The target, a cytoplasmic protein from Gammaproteobacteria, has this sequence: MNRFFNELIDTHVKIEDWIGQGKGDLEALLSRFDRNFTMISINGHKLDYLTLEAFFQNNCGTKDGIKIVMDKMEILAEWSQGALVSYVERQILPHNIETLRHSTVLLTLEGDEVLWRHLHETPASE

The starting design is a 63-residue minibinder: NEEDEALEALLKQFESMVEQFEKFLKKNAENGSDEEEKKRAFLVFFIMFEEFREELERYLKRQ

Folding the sequences together gives this model.
């Protein structure tokens, strides 16, 4: 399995555990993100690292029963120190309440670690 | 009865979000958070409410 695809899957498993069950280690989750991390959220809001930290702090166990399904992961560009990856993320809440997003992420390498540098999300429909 | 259960879950989620937001407002009034921290916290709660709005829209479209 591609190391960037593994990183995407692993991080989303930890996010699902955190926001869904209130389980996991927030410090370990945040360590996957570059301190200069930025993102554009599904609603067009710009977030930096500190705002992402605050989001997770306020979303411990708030989405009980959520499942996060990753699909259509594709390397758009790859070089010696990183990759640009696109994917589809389906969030499934109990009783078939689902949302869908298209995401593009810039991942960088620092030694053997993969760091999230920038994420852009847009709403999607099937 | 599945629709009643879906509505109950949404109401519980909303109630939890409101309680968290109320705790945040009280904490900031008492602890004197700086302006950047306040802006960040409001952005976080706005995102949470927008996510709830999308979920509520999905529920309403089923009606």
């Amino acid at each position: 399995m591609n190391r960037f695809f593994n990183e995407l899957i692993d991080t989303h498993v930890k996010i699902e555990d955190w926001i869904g069950q209130g389980k996991g280690d927030l410090e370990a989750l945040l360590s996957r993100f570059d301190r200069n991390f930025t993102m554009i959220s599904i609603n067009g809001h710009k977030l930096d690292y500190l705002t992402l930290e605050a989001f997770f702090q306020n979303n411990c166990g708030t989405k009980d029963g959520i499942k996060i399904v990753m699909d259509k992961m594709e390397i758009l560009a790859e070089w010696s120190q990183g990759a640009l990856v696109s994917y589809v993320e389906r969030q499934i809440l109990p009783h078939n309440i689902e949302t869908l997003r298209h995401s593009t992420v810039l991942l960088t390498l620092e030694g053997d670690e993969v760091l999230w540098r920038h994420l852009h999300e847009t709403p999607a429909s099937e | 009865n599945e629709e009643d259960e879906a509505l109950e879950a949404l109401l519980k989620q909303f109630e939890s979000m409101v309680e968290q937001f109320e705790k945040f407002l009280k904490k900031n009034a008492e602890n004197g958070s700086d302006e950047e921290e306040k802006k960040r916290a409001f952005l976080v709660f706005f995102i949470m409410f927008e996510e709830f709005r999308e979920e509520l829209e999905r529920y309403l479209k089923r009606q």

The site combines a helical patch on the target (Thr51, Ala54, Phe55, Asn58), strand residues such as His45, Leu47 and Ile97, and loops bearing Lys63 and His95. The binder's second helix covers most of this surface, while its first helix meets the target's His95 and Ile97. All structures and binding outcomes here are predicted, not measured.

The first mutant, L43I in the second helix, brings a predicted gain. Leucine rests against the target's His45 and Thr51, and isoleucine keeps both while also reaching Leu47. Branching closer to the backbone probably suits this patch. Elsewhere, the binder's Glu51 picks up a salt bridge to the target's Arg101. This mutant becomes the working design.

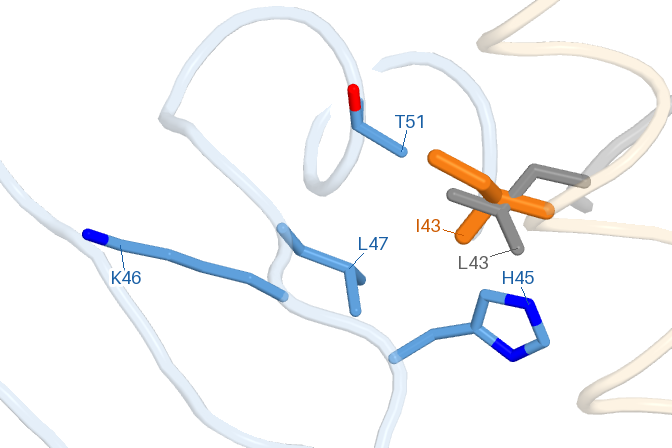
L43I beside target His45, Leu47 and Thr51, with the old side chain gray, the new one orange and target residues blue. Only one of the repeated predictions is pictured each time, with dashes for its possible hydrogen bonds; a bond that most other predictions lack is treated as absent in the text.

With I47L, a turn along the helix, the modelled interaction is essentially unchanged. Both side chains touch the target's Ser41 and Phe55, and leucine trades the target's Leu47 for Ile42. Either hydrophobic shape seems to fit, and the working design keeps isoleucine.

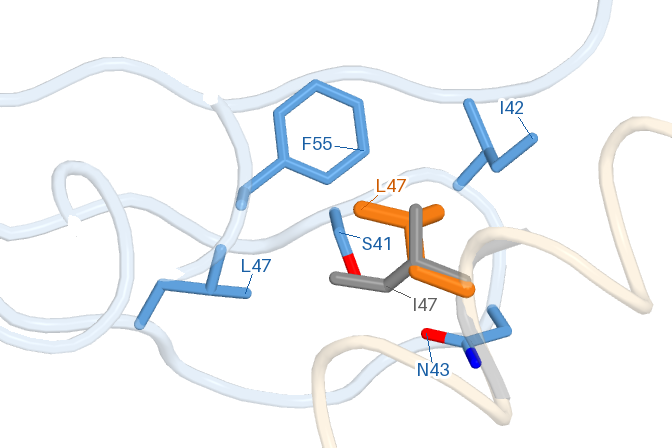
I47L among target Ser41, Ile42, Leu47 and Phe55.

E5T, in the first helix, gives a predicted loss and is dropped. Threonine still lies against the target's His95, as glutamate does, though the binder's Gln20 loses its hydrogen bond to the backbone of target Asn58. Removing an acid near histidine may matter, as may threonine's lower helix propensity.

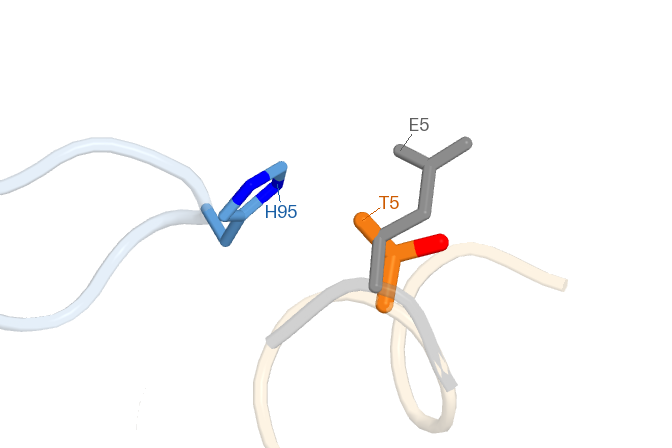
E5T next to target His95.

Pairing E2Q with E55D has a roughly neutral predicted effect. The binder's Glu2 hydrogen-bonds to the target's His95, which glutamine only grazes. In the second helix, Asp55 preserves glutamate's salt bridge to target Lys63 and its packing on Leu93 and Ile97. New contacts from the first helix to the target's Pro94, Gly61 and Lys63 may offset those lost. Neither edit is kept.

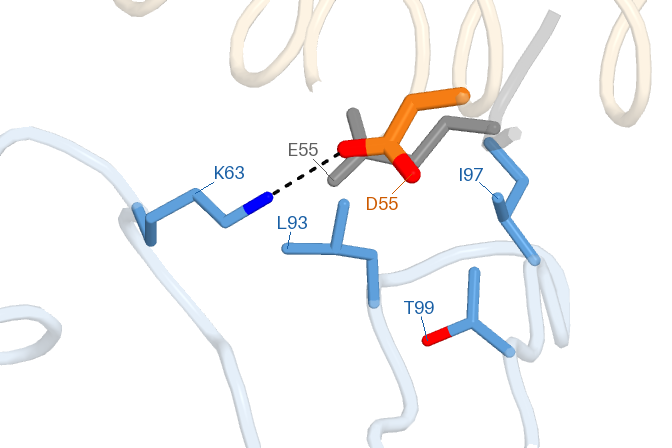
E55D with target Lys63, Leu93 and Ile97.

E2Y together with E5T produces a large predicted loss. Both original glutamates engage the target's His95, whereas tyrosine and threonine scarcely reach it. Since E5T alone costs less, adding tyrosine appears to deepen the loss, perhaps by removing the hydrogen bond from position 2. The pair is discarded.

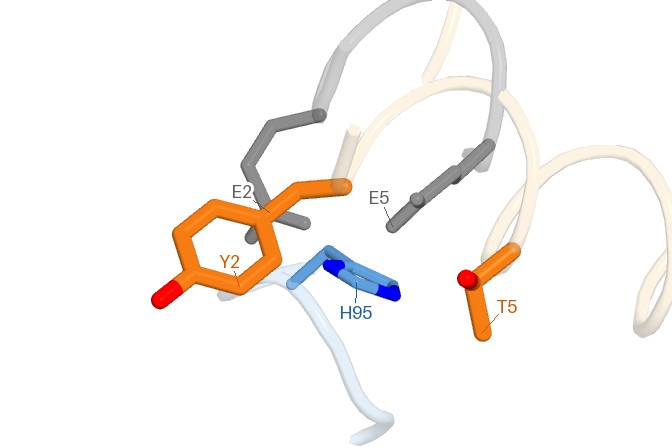
E2Y and E5T around target His95.

For R58Q with Y59F, near the end of the second helix, the predicted effect is positive. Arg58 hydrogen-bonds to the backbone of the target's Glu98 and Ala124, while glutamine merely brushes Ile97, Glu98 and Thr99. Neither aromatic residue at binder position 59 contacts the target consistently. The contacts do not explain the gain, and neither edit can be credited alone. Both join L43I in the working design.

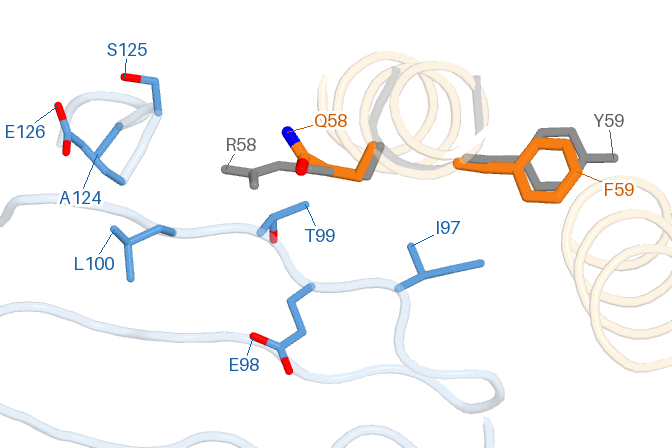
R58Q and Y59F near target Ile97, Glu98, Thr99 and Ala124.

Shortening two acids with E54D and E55D makes little predicted difference. Asp54 gives up glutamate's salt bridge to the target's Arg101, but Asp55 again holds on to target Lys63, Leu93 and Ile97. The bridge to Arg101 may be dispensable, or new first-helix contacts with the target's Pro94 may compensate. The working design stays as it is.

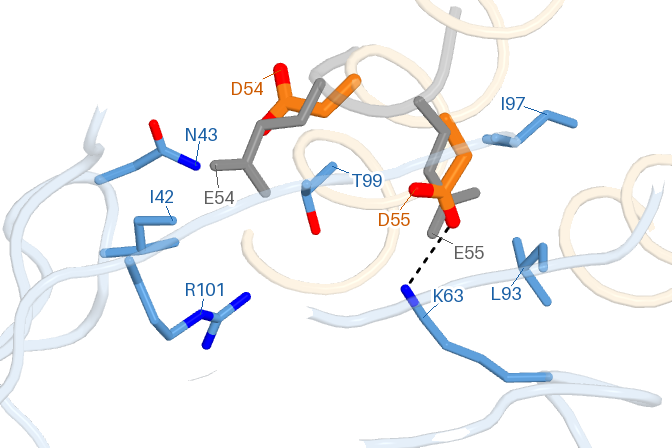
E54D and E55D facing target Lys63, Leu93, Ile97 and Arg101.

Under I43E and M48W, the modelled interaction gets weaker. Glu43 keeps touching the target's His45 and hydrogen-bonds to Thr51, but lacks isoleucine's contact with Leu47. Tryptophan sits only loosely by target Asn59, where methionine packs, and the binder's Glu51 ends up near the like-charged Glu121 of the target. A charge on a partly hydrophobic patch or an oversized ring could be responsible, and both edits are left behind.

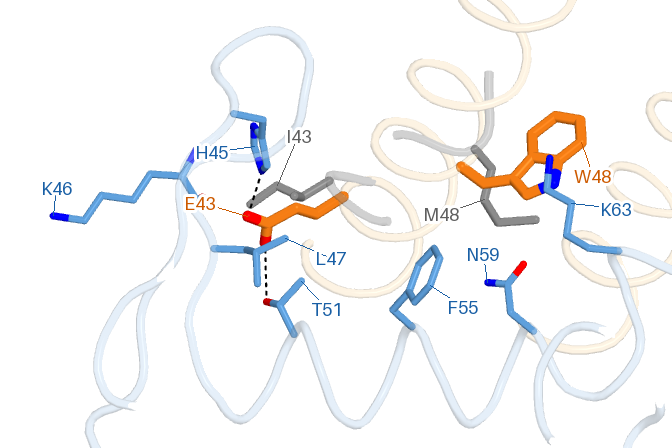
I43E and M48W with target His45, Leu47, Thr51 and Asn59.

A predicted loss follows E2Q with E3K, so neither is adopted. Gln2 lacks glutamate's hydrogen bond and packing with the target's His95, while position 3 has no lasting target contact either way. Because an earlier mutant tolerates E2Q, the lysine may contribute: positive charge near a helix's N-terminus opposes the helix dipole.

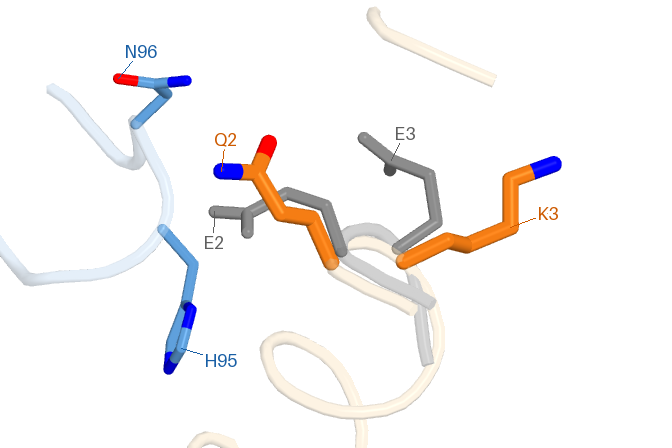
E2Q and E3K near target His95 and Asn96.

Combining E2K and R40M makes the modelled interaction much weaker. Lys2 loses glutamate's hold on the target's His95 altogether. In the second helix, Met40 retains arginine's packing on target Leu50 and Thr51 and adds Ala54, yet the binder's Ile43 slips off the target's Leu47. The charge reversal is a plausible cause, though the edits are not separated, and both are dropped.

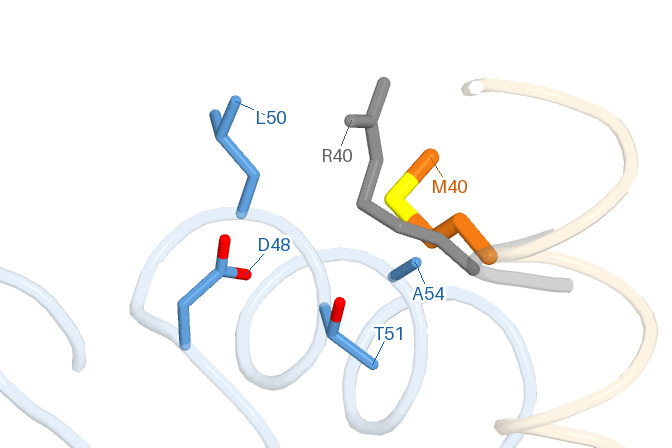
R40M against target Leu50, Thr51 and Ala54.

A9M, in the first helix, leaves predicted binding about level. Alanine hardly reaches the target's His95, while methionine spreads across Leu93, Pro94, His95 and Ile97. There is evidently room for a larger side chain, but added contact need not be a gain, and alanine stays.

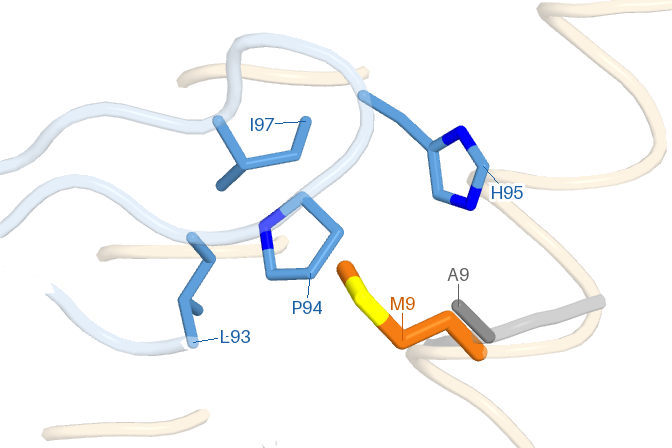
A9M beside target Leu93, Pro94, His95 and Ile97.

K23Q brings no appreciable predicted change and is not carried forward. Neither lysine nor glutamine at this first-helix position keeps contact with the target, which probably explains why the charge matters little.

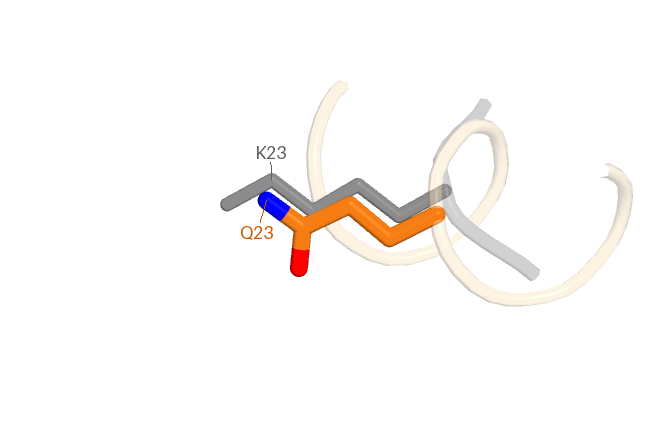
K23Q, with no target residue close enough to be drawn.

The predicted effect of E2H with I43L is negative. His2 only skims the target's His95, without glutamate's hydrogen bond. Leu43 keeps target His45 and Thr51 but lets go of Leu47, undoing the contact gained in the first mutant. That fits a preference for isoleucine, although histidine may share the cost. The working design is retained.

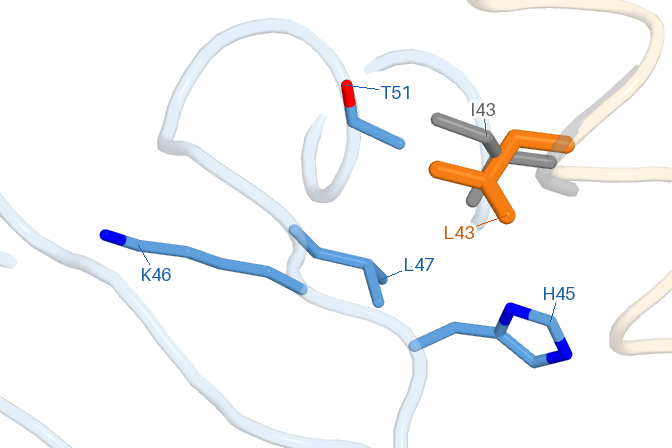
I43L with target His45, Leu47 and Thr51.

E5K and L10F together incur a large predicted loss and are set aside. Phe10 packs on the target's Ile97 just as leucine does. Lys5, however, largely loses glutamate's contact with target His95, and the binder's Glu2 comes away from it too. Either the reversed charge or the bulkier ring could be unsettling the first helix.

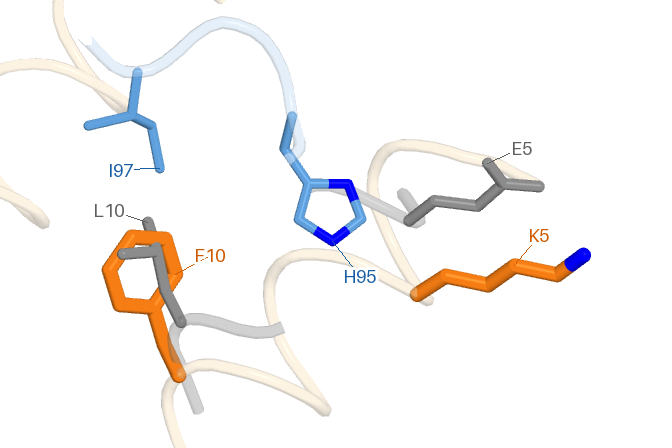
E5K and L10F near target His95 and Ile97.

With A6P and E51L, the predicted effect is strongly negative, and neither edit is kept. In the working design, Ala6 lies against the target's His95 and Glu51 forms a salt bridge with its Lys63. The mutant's placement is too uncertain for new contacts to be read. Proline tends to break helices and leucine cannot pair with a charge, so either could be at fault.

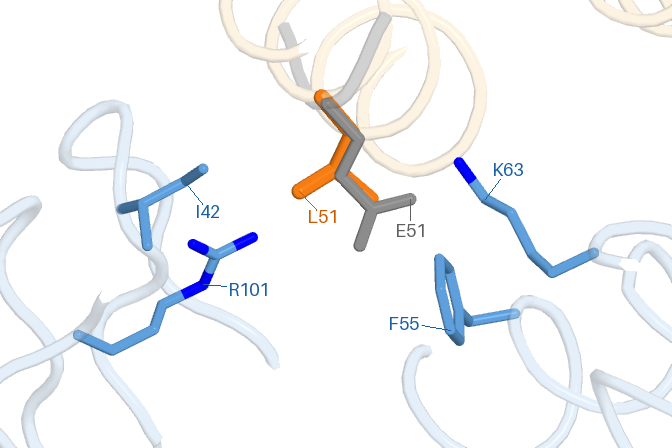
E51L with target Ile42, Phe55, Lys63 and Arg101.

A6K with L10I weakens the modelled interaction sharply. Like the residues they replace, Lys6 touches the target's His95 and Ile10 its Ile97. The binder's Glu2, though, loses its hydrogen bond to that histidine, and Glu5 its packing. A long, positive side chain in place of alanine may crowd these acids out, although L10I is not tested alone. The pair is discarded.

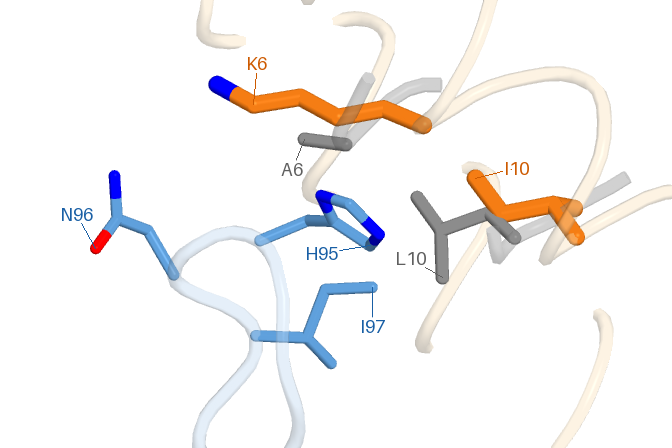
A6K and L10I by target His95, Asn96 and Ile97.

R62N, at the binder's C-terminal end, gives a predicted loss and is not adopted. Arginine hydrogen-bonds to the backbone of the target's His95 and Asn96, while the shorter asparagine reaches only Asn96. The binder's Glu2 and Glu5 also stop packing on that histidine, suggesting that arginine helps seat both helices against the loop.

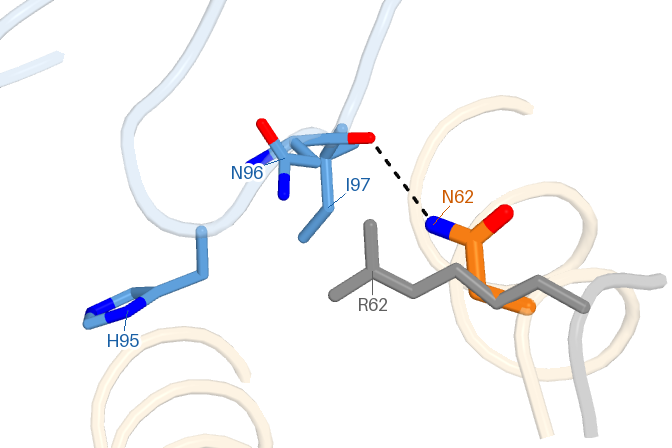
R62N alongside target His95, Asn96 and Ile97.

The best design overall carries L43I, R58Q and Y59F, and shows a large predicted gain over the start, with a confidently modelled interface. Its sequence is: NEEDEALEALLKQFESMVEQFEKFLKKNAENGSDEEEKKRAFIVFFIMFEEFREELEQFLKRQ

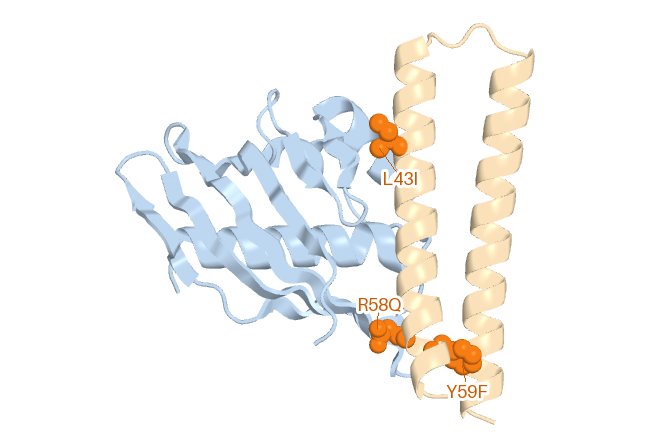
The final complex, with the target pale blue, the binder pale orange and side chains that differ from the start as orange spheres.

For this target, the predictions favor a hydrophobic face on the binder's second helix. Isoleucine is preferred at position 43, against the target's His45, Leu47 and Thr51, while either isoleucine or leucine serves at 47, against Phe55. Acids at binder positions 51 and 55 pair with the target's Lys63, and aspartate appears sufficient at 55. Gln58 and Phe59 are favored as a pair, for reasons the contacts leave open.

Around the target's His95, the predictions favor binder glutamates at 2 and 5, alanine at 6 and an arginine at 62 that can reach the loop's backbone, with Leu10 resting on the target's Ile97. They argue against threonine at 5 and asparagine at 62. With less certainty, because these edits come in pairs, they also disfavor lysine or proline near the start of the first helix, tyrosine at 2, a charge at 43, tryptophan at 48 and removal of the acid at 51.